Engineering a nanobody against phosphoribosyl-AMP cyclohydrolase

The target is phosphoribosyl-AMP cyclohydrolase from Archaeoglobus fulgidus.

Target sequence: MELQFDEKGLIPVITQDVKTKEVLMLAYANEEAIKLTLKTGFAHYWSRSRKKLWKKGETSGNVQRVVEIRYDCDCDALLYLVEQKGNACHTGNYSCFYRRLEGDEVRC

Starting nanobody, numbered sequentially rather than by an antibody scheme: QLQLVESGGGLVQAGGSMRLSCAASGSLGIHPVGWHRQAPGKQRELVAAIDIYDTEYDDSVKGRFTISRDNTKNTVYLQMNSLKVEDTAVYYCARRRGLGAGANYWGQGTQVTVSS

Modelled complex:
């Protein structure tokens, strides 16, 4: 089985709470981020904006302890089932998907 | 539920070879799998681990043991060569959270006895 990375060497990662099944975030990983995740058991990602590898929660302590990794049928996306310490979103929310699209207003 | 079943253990003379098999009843995915051993009166220790990218070995078995994975059979192997009496232990297969992290699924173990 071989993972399918995009033309920039990235694969999307959906991260989900292993107990509640709440979707916490969508991020990207390059091969090195996946290797570190497999080595340590803690989620690592690639920041597209900062062009750097990062361990989720390294500074805040809000780490994601990976319990299980799944991949989709085309091997081009990953699902991390995690035990989330603290809040996943830097905005202080447990999930990054806490805002509804209502009417025609977008609030970022 | 994932179940791991070890096989291939037994009695072997020092200097001999033996191959252990770990068959999984469910998908191993991309998770690391490790072989561990526990000698009488000692703590269980990691012997070798494999994921889709890397392998790791305890220093005491480097050059003598080889871990490998057959994804079509959903099976992980431990080839043990140049066996020593000190390799005598119950050998356990485990699915690990990471190569350097703990295991969350264990097999029942298989006895390996190396006689002089």

All structures and effects described here come from comparing computed models of the complex, and none has been measured.

1. Tyr53Met replaces an aromatic ring in the nanobody's CDR2 that lies against Glu31, Ile34, Lys35 and Leu38 on a target helix. Predicted affinity falls sharply, and the starting design remains the parent. The mutant cannot be placed reliably on the target. A thin, flexible methionine probably covers this helical face less well than a broad ring.

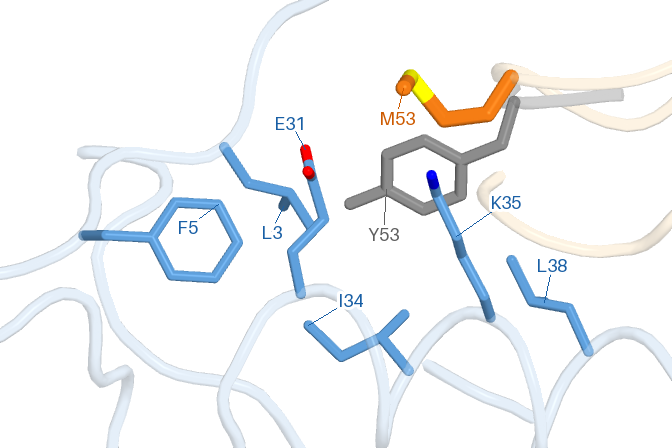
Tyr53Met overlaid on the parent's pose, with the old side chain in gray, the new one in orange and target residues, including Glu31, Ile34, Lys35 and Leu38, in blue. These views use one predicted model apiece and draw its polar contacts as dashes; the text goes by what most predictions agree on, which may be fewer bonds.

2. Arg97His alters a CDR3 residue that hydrogen-bonds to the backbone of target Gly41 and rests against target Arg65, despite their like charges. Predicted binding is weaker, and the edit is dropped. No dependable binding geometry emerges. Histidine should ease the repulsion, but it may be too small to replace the contacts arginine makes.

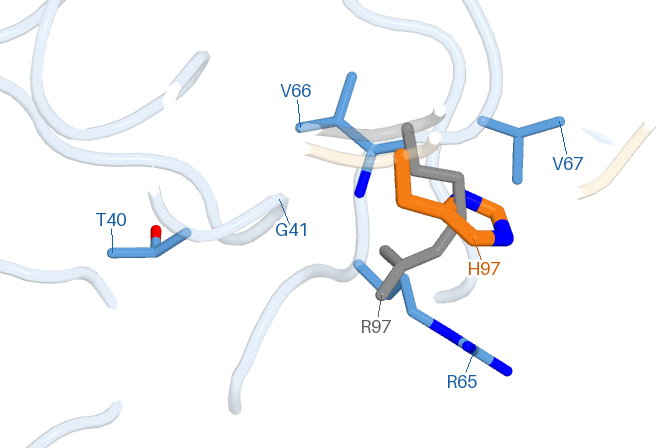
Arg97His beside target Gly41, Arg65 and Val67.

3. Asp54Pro changes a CDR2 residue that has no consistent contact with the target. The mutant is strongly disfavored by the calculation and is discarded. Its position on the target is uncertain, and lost contacts of the aspartate cannot explain the result. Proline restricts the backbone and removes its amide hydrogen, so it may distort the turn that presents the neighboring Tyr53.

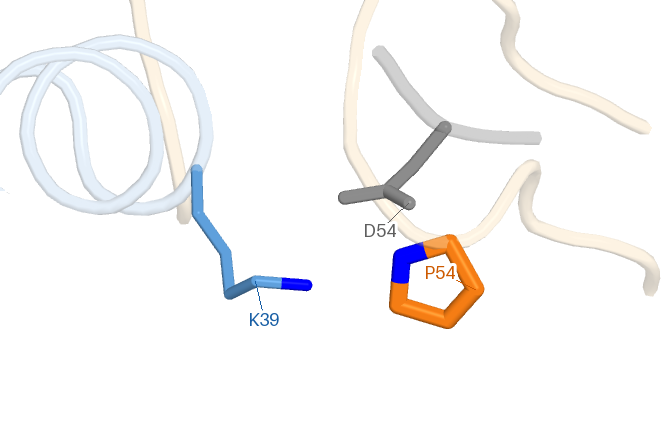
Asp54Pro overlaid on the parent's pose, near target Lys39.

4. Asp54Gln gives the same noncontacting position a longer, neutral side chain. Predicted affinity is essentially unchanged, so the parent keeps aspartate. The glutamine only grazes target Lys35 and Lys39. In this parent the negative charge appears dispensable, which supports a backbone explanation for the effect of proline.

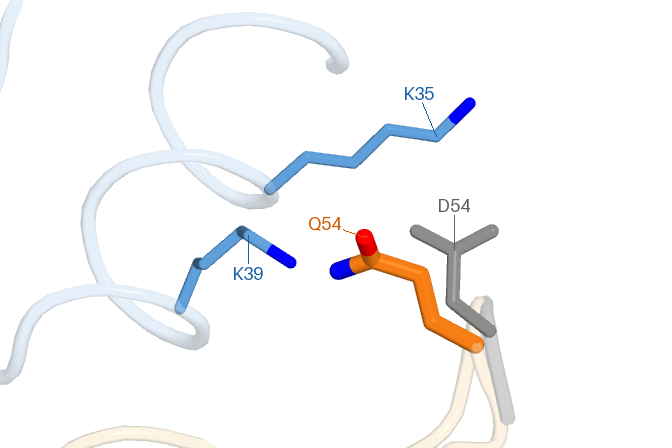
Asp54Gln with target Lys35 and Lys39.

5. Arg95Gly removes a side chain at the base of CDR3 that makes only glancing contact with target Val67 and Glu68. The modelled interface deteriorates severely, and arginine is retained. The mutant has no well-defined placement. Such light contacts hardly account for so large a loss; arginine may support the loop's shape or contribute a longer-range attraction to Glu68.

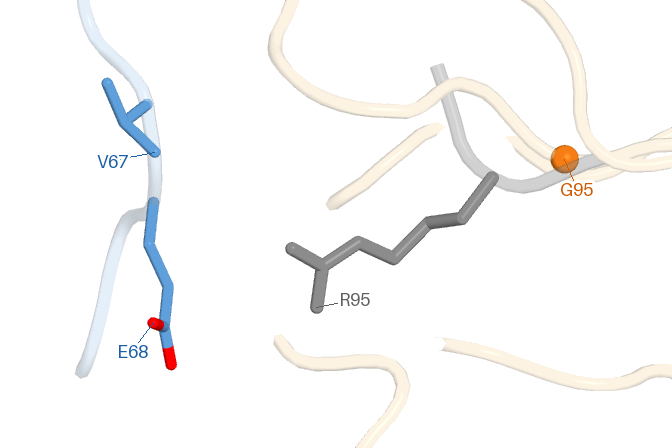
Arg95Gly with target Val67 and Glu68.

6. His31Phe edits a CDR1 residue that sits against Glu68 and Ile69 on a target strand and hydrogen-bonds to the Ile69 backbone. This mutant is expected to be a much weaker binder and is set aside. The model finds no convincing complex. Phenylalanine is bulkier and has no side-chain donor or acceptor, which probably suits it poorly to a site beside exposed backbone groups.

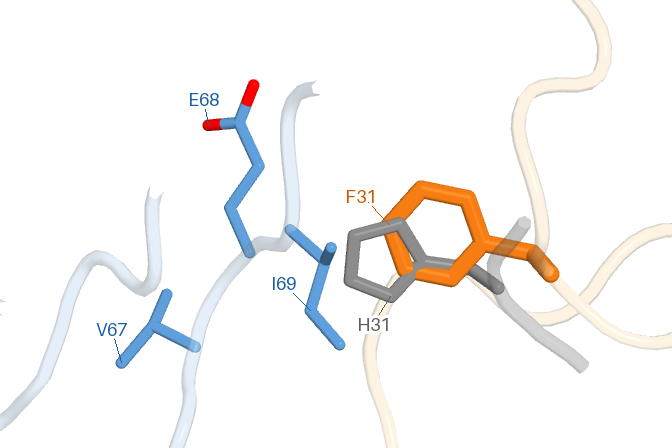
His31Phe beside target Val67, Glu68 and Ile69.

7. Arg95Leu puts a branched hydrocarbon in place of the CDR3 arginine that brushes target Val67 and Glu68. Predicted binding is far weaker, leaving the parent unchanged. The bound arrangement is again unresolved. Since hydrophobic bulk does not substitute for arginine, the position seems to depend on its length, charge or hydrogen bonding.

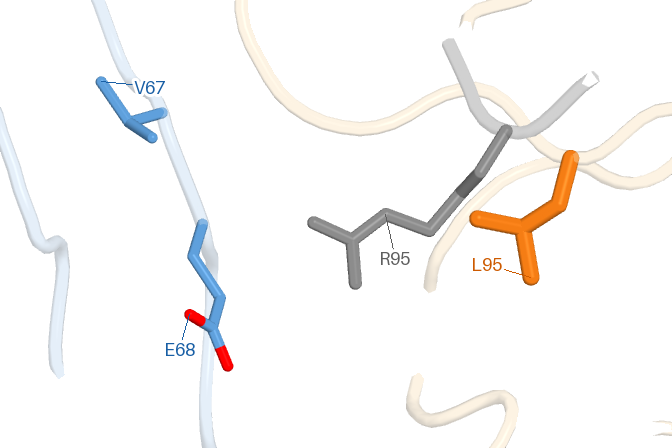
Arg95Leu near target Val67 and Glu68.

8. Arg97Gly deletes the CDR3 side chain that reaches the backbone of target Gly41 and lies along target Arg65. Predicted affinity falls steeply, and the edit is not kept. There is no trustworthy complex to inspect. The loss exceeds that with histidine, consistent with a need for side-chain bulk here, although a second glycine next to the nanobody's Gly98 could also loosen the loop.

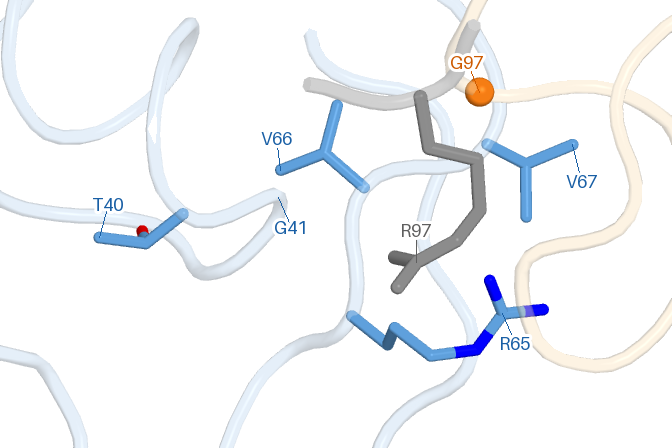
Arg97Gly with target Gly41, Arg65 and Val67.

9. Ile30Leu moves the branch point of a CDR1 side chain nestled against target Leu38 and Ile69. The calculation disfavors the mutant, so isoleucine stays. Leucine's contacts cannot be assigned with confidence. The two residues match in size and are both hydrophobic, suggesting that this patch, or the loop itself, is sensitive to side-chain shape.

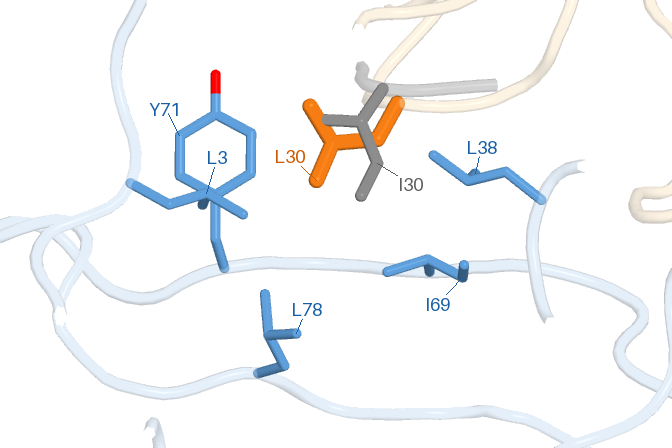
Ile30Leu overlaid on the parent's pose, among target Leu3, Leu38, Ile69, Tyr71 and Leu78.

10. Tyr53Ala/Arg97Ile/Leu99Arg alters CDR2 and CDR3 together. In the parent, Tyr53 covers the target helix from Glu31 to Leu38, Arg97 meets target Gly41 and Arg65, and Leu99 pairs its backbone with those of target Leu38 and Lys39. Predicted binding is much weaker, and none of the edits is adopted. The mutant settles into no reliable orientation. Loss of the tyrosine ring is a plausible cause, as is a new positive charge near Lys39, but the effects cannot be separated.

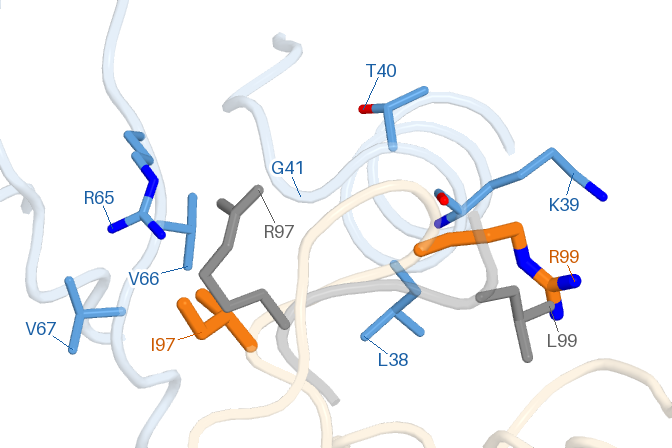
Arg97Ile and Leu99Arg overlaid on the parent's pose, near target Leu38, Lys39, Gly41 and Arg65.

11. His31Asn substitutes a small amide for the CDR1 ring that contacts target Glu68 and Ile69 and bonds to the Ile69 backbone. Predicted affinity rises, and this mutant becomes the parent. Asparagine preserves the hydrogen bond and the contact with Glu68, while packing against Ile69 is lost, as is the bond from nanobody Arg97 to target Gly41. The contacts alone do not explain the gain. A compact polar group may fit the strand more comfortably than histidine while offering the hydrogen bonding that phenylalanine lacks.

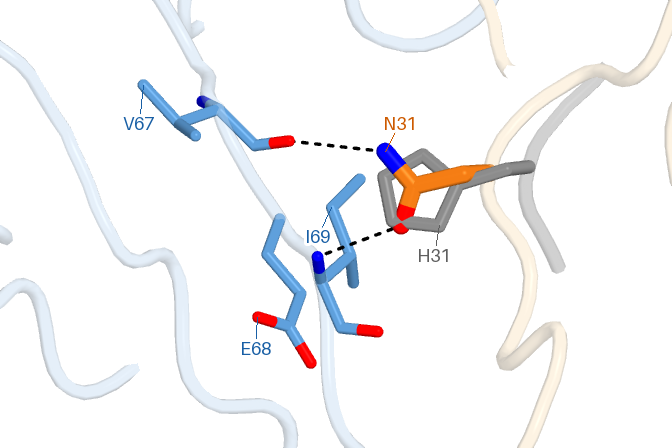
His31Asn beside target Val67, Glu68 and Ile69.

12. Arg95Thr introduces a short polar residue where the CDR3 arginine lightly touches target Val67 and Glu68. The modelled interface deteriorates greatly, and the Asn31 parent stands. No credible docking arrangement is found. Glycine, leucine and threonine all lack arginine's reach and positive charge, so one or both of these properties probably matter.

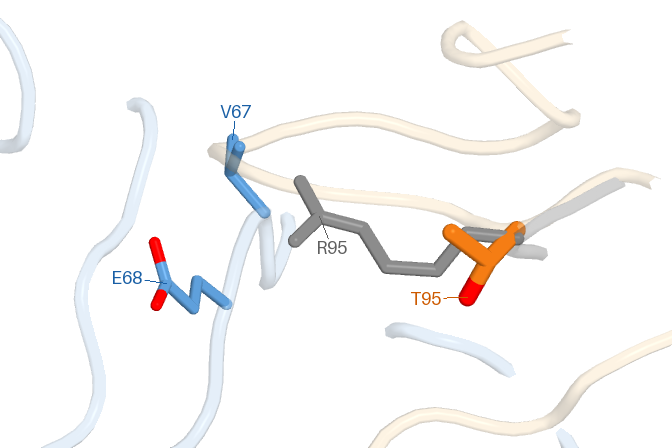
Arg95Thr with target Val67 and Glu68.

13. Tyr53Asn/Gly98His/Leu99Gln changes the CDR2 ring on the target helix and two CDR3 residues at that helix's end. Gly98 skims target residues Leu38 through Gly41, while Leu99 makes backbone hydrogen bonds to Leu38 and Lys39 and leans on the lysine. The mutant is expected to be a far weaker binder and is not carried forward. Its contacts are too uncertain to describe. Removing the ring may again be costly, and histidine may crowd the loop, but no single edit can be blamed.

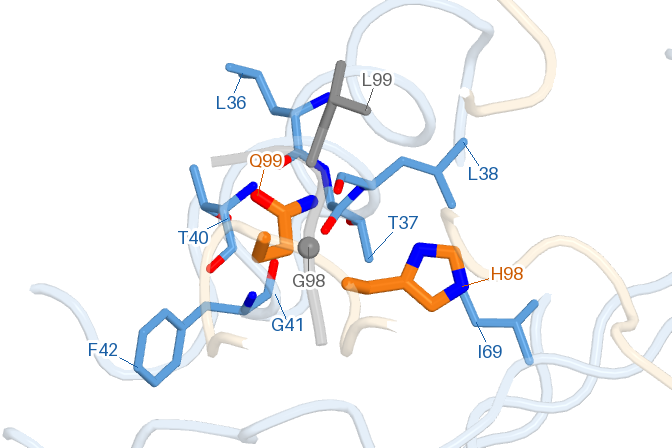
Gly98His and Leu99Gln overlaid on the parent's pose, near target Thr37, Leu38, Thr40 and Gly41.

14. Gly100Tyr adds an aromatic side chain to a CDR3 residue whose backbone hydrogen-bonds to that of target Lys39. The modelled interface improves, and Tyr100 joins Asn31 in the parent. The backbone bond persists, and the tyrosine now also lies against Lys39. Elsewhere, nanobody Ile30 gains a backbone bond to target Ile69 and Arg97 regains its bond to target Gly41, while nanobody Glu56 loses its salt bridge to Lys39. Lysine's long hydrocarbon stem is a suitable surface for a ring, and covering it probably contributes to the gain.

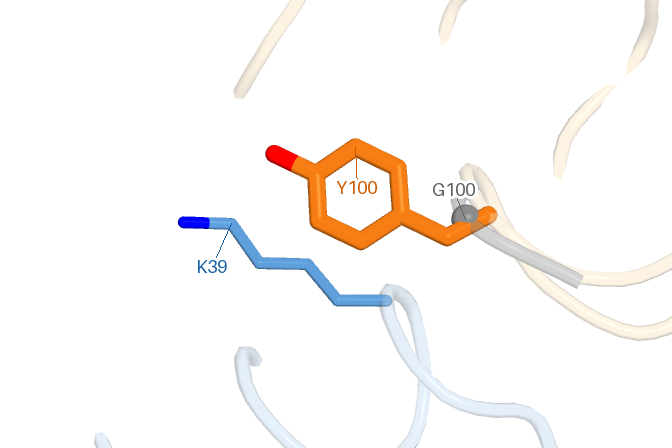
Gly100Tyr beside target Lys39.

15. Asn31Gly/Arg97Asn/Leu99Tyr spans CDR1 and CDR3. In this parent, Asn31 bonds to the target backbone at Val67 and Ile69 and touches Glu68; Arg97 bonds to it at Gly41 and Val66 and touches Arg65; and Leu99 holds target Leu38 and Lys39. Predicted affinity falls sharply, so all three edits are dropped. Tyr99 preserves leucine's contacts, but Gly31 and Asn97 make only faint ones. Nanobody Ile30 and Pro32 also lose their packing against target Leu38, and Ile30 loses its backbone bond to Ile69. The pattern points toward positions 31 and 97, without isolating either.

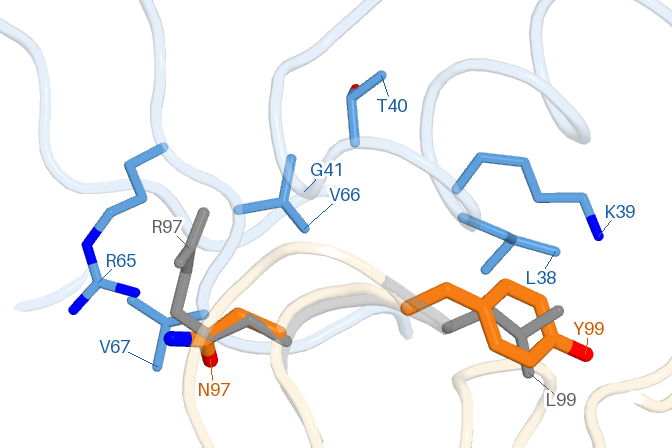
Arg97Asn and Leu99Tyr with target Leu38, Lys39, Gly41, Arg65 and Val66.

16. Arg97Phe places a neutral ring where the CDR3 arginine bonds to the backbone of target Gly41 and Val66 and adjoins target Arg65. Predicted binding is about as strong as before, and the parent is retained. Phenylalanine rests against target Arg65 and Val67, but arginine's hydrogen bonds disappear, along with the backbone bond between nanobody Ile30 and target Ile69. Added packing and relief of charge repulsion probably offset these losses, a trade that the smaller, more polar histidine may be unable to make.

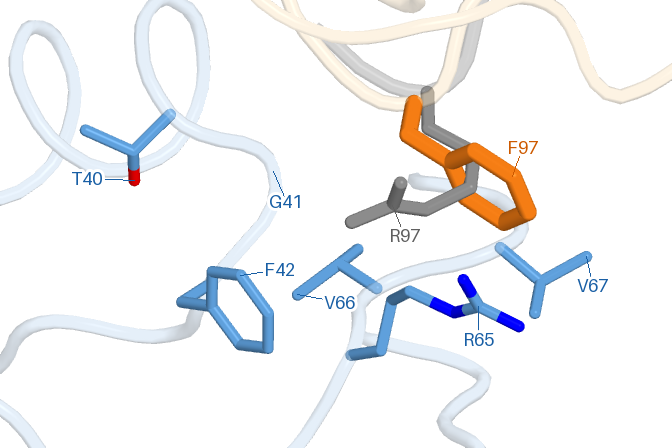
Arg97Phe among target Gly41, Arg65, Val66 and Val67.

17. Gly29Val/Arg96Leu/Arg97Phe combines that substitution with two others. Gly29 in CDR1 only skirts target Ile69, Arg70 and Tyr71; Arg96 in CDR3 has no persistent target contact; and Arg97 engages target Gly41, Arg65 and Val66. The mutant is favored by the calculation, and all three edits enter the parent. Val29 meets target Met1 and Tyr71, Phe97 covers target Arg65 and Val67, and Leu96 still has no steady partner. Nanobody Ile30 gains contact with target Leu3 but loses Met1, Leu38 and its backbone bond to Ile69. Nanobody Asn31 now packs against Ile69, and Asp51 forms a salt bridge with target Lys39. Because Arg97Phe alone makes little difference, the gain seems to need at least one companion edit. Valine's new hydrophobic contacts are a likely contributor, though an indirect effect of Leu96 remains possible.

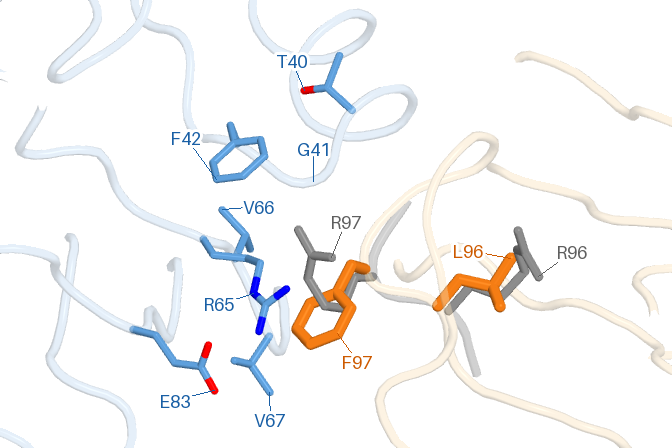
Arg96Leu and Arg97Phe with target Gly41, Arg65, Val67 and Glu83.

18. Asp54Gln returns to the CDR2 aspartate, which in the present parent touches target Lys39 and forms a salt bridge with it. Predicted affinity falls, and aspartate is kept. Glutamine contacts target Lys35 and Lys39 and hydrogen-bonds to the latter, but both this position and nanobody Asp51 lose their salt bridges. Nanobody Ile52 loses contact with target Leu38, and Tyr53 gains packing against target Ile34 while losing a hydrogen bond to Glu31. An edit that is neutral in the starting design thus carries a cost here, probably because the charge it removes now has a partner.

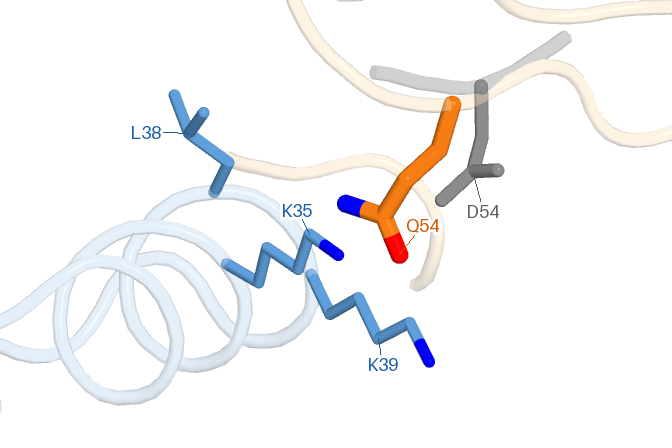
Asp54Gln with target Lys35, Leu38 and Lys39.

19. Pro32Tyr exchanges a compact CDR1 residue, seated against target Leu38, for a large aromatic one. The calculation strongly disfavors this mutant, and the parent is unchanged. No secure binding mode is predicted. Tyrosine may be too large for the space beside Leu38, and losing proline's rigidity may also unsettle the neighboring Ile30 and Asn31.

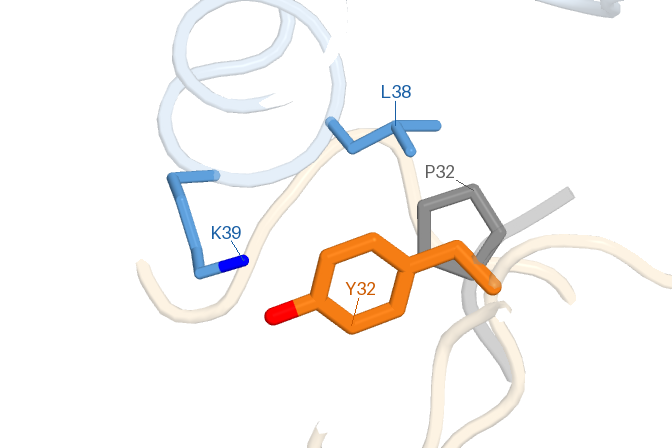
Pro32Tyr overlaid on the parent's pose, beside target Leu38 and Lys39.

The best design overall is mutant 17, which carries Gly29Val/His31Asn/Arg96Leu/Arg97Phe/Gly100Tyr. Its interface is modelled with confidence, and it is expected to be a much stronger binder than the starting nanobody.

Final sequence: QLQLVESGGGLVQAGGSMRLSCAASGSLVINPVGWHRQAPGKQRELVAAIDIYDTEYDDSVKGRFTISRDNTKNTVYLQMNSLKVEDTAVYYCARLFGLYAGANYWGQGTQVTVSS

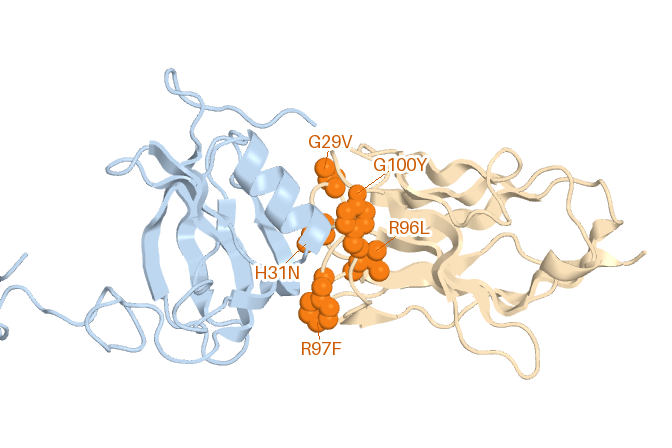
The final complex, with the target in pale blue, the nanobody in pale orange and the side chains that differ from the start as orange spheres.

The predictions favor a binder that grips both the target helix ending near Lys39 and the strand running from Arg65 to Tyr71. On the helix, they favor an aromatic Tyr53 across target Glu31, Lys35 and Leu38, with the binder's compact Pro32, Asp51 and Ile52 also gathered around Leu38. Target Lys39 is held in three ways: by salt bridges from Asp51 and Asp54, by backbone hydrogen bonds from positions 99 and 100, and by packing from Leu99 and Tyr100.

Along the strand, the favored design offers polar groups to the target backbone, with a small amide, Asn31, bonding to Ile69, and Arg95 and Asn104 bonding to Val67. The long, positive Arg95 also pairs with target Glu68. Hydrophobic residues flank these bonds: Val29 and Ile30 occupy the patch formed by target Met1, Leu3, Ile69 and Tyr71, and Phe97 covers target Arg65 and Val67. Position 97 appears to need a large side chain, with arginine and phenylalanine about equal when compared directly.

The calculations argue against giving up the binder's ring at 53 or its arginine at 95, changing the branching at 30, placing a nonpolar ring at 31 or a bulky residue at 32, and shrinking the side chain at 97. At position 54 they disfavor proline, and they disfavor losing the negative charge once it pairs with target Lys39.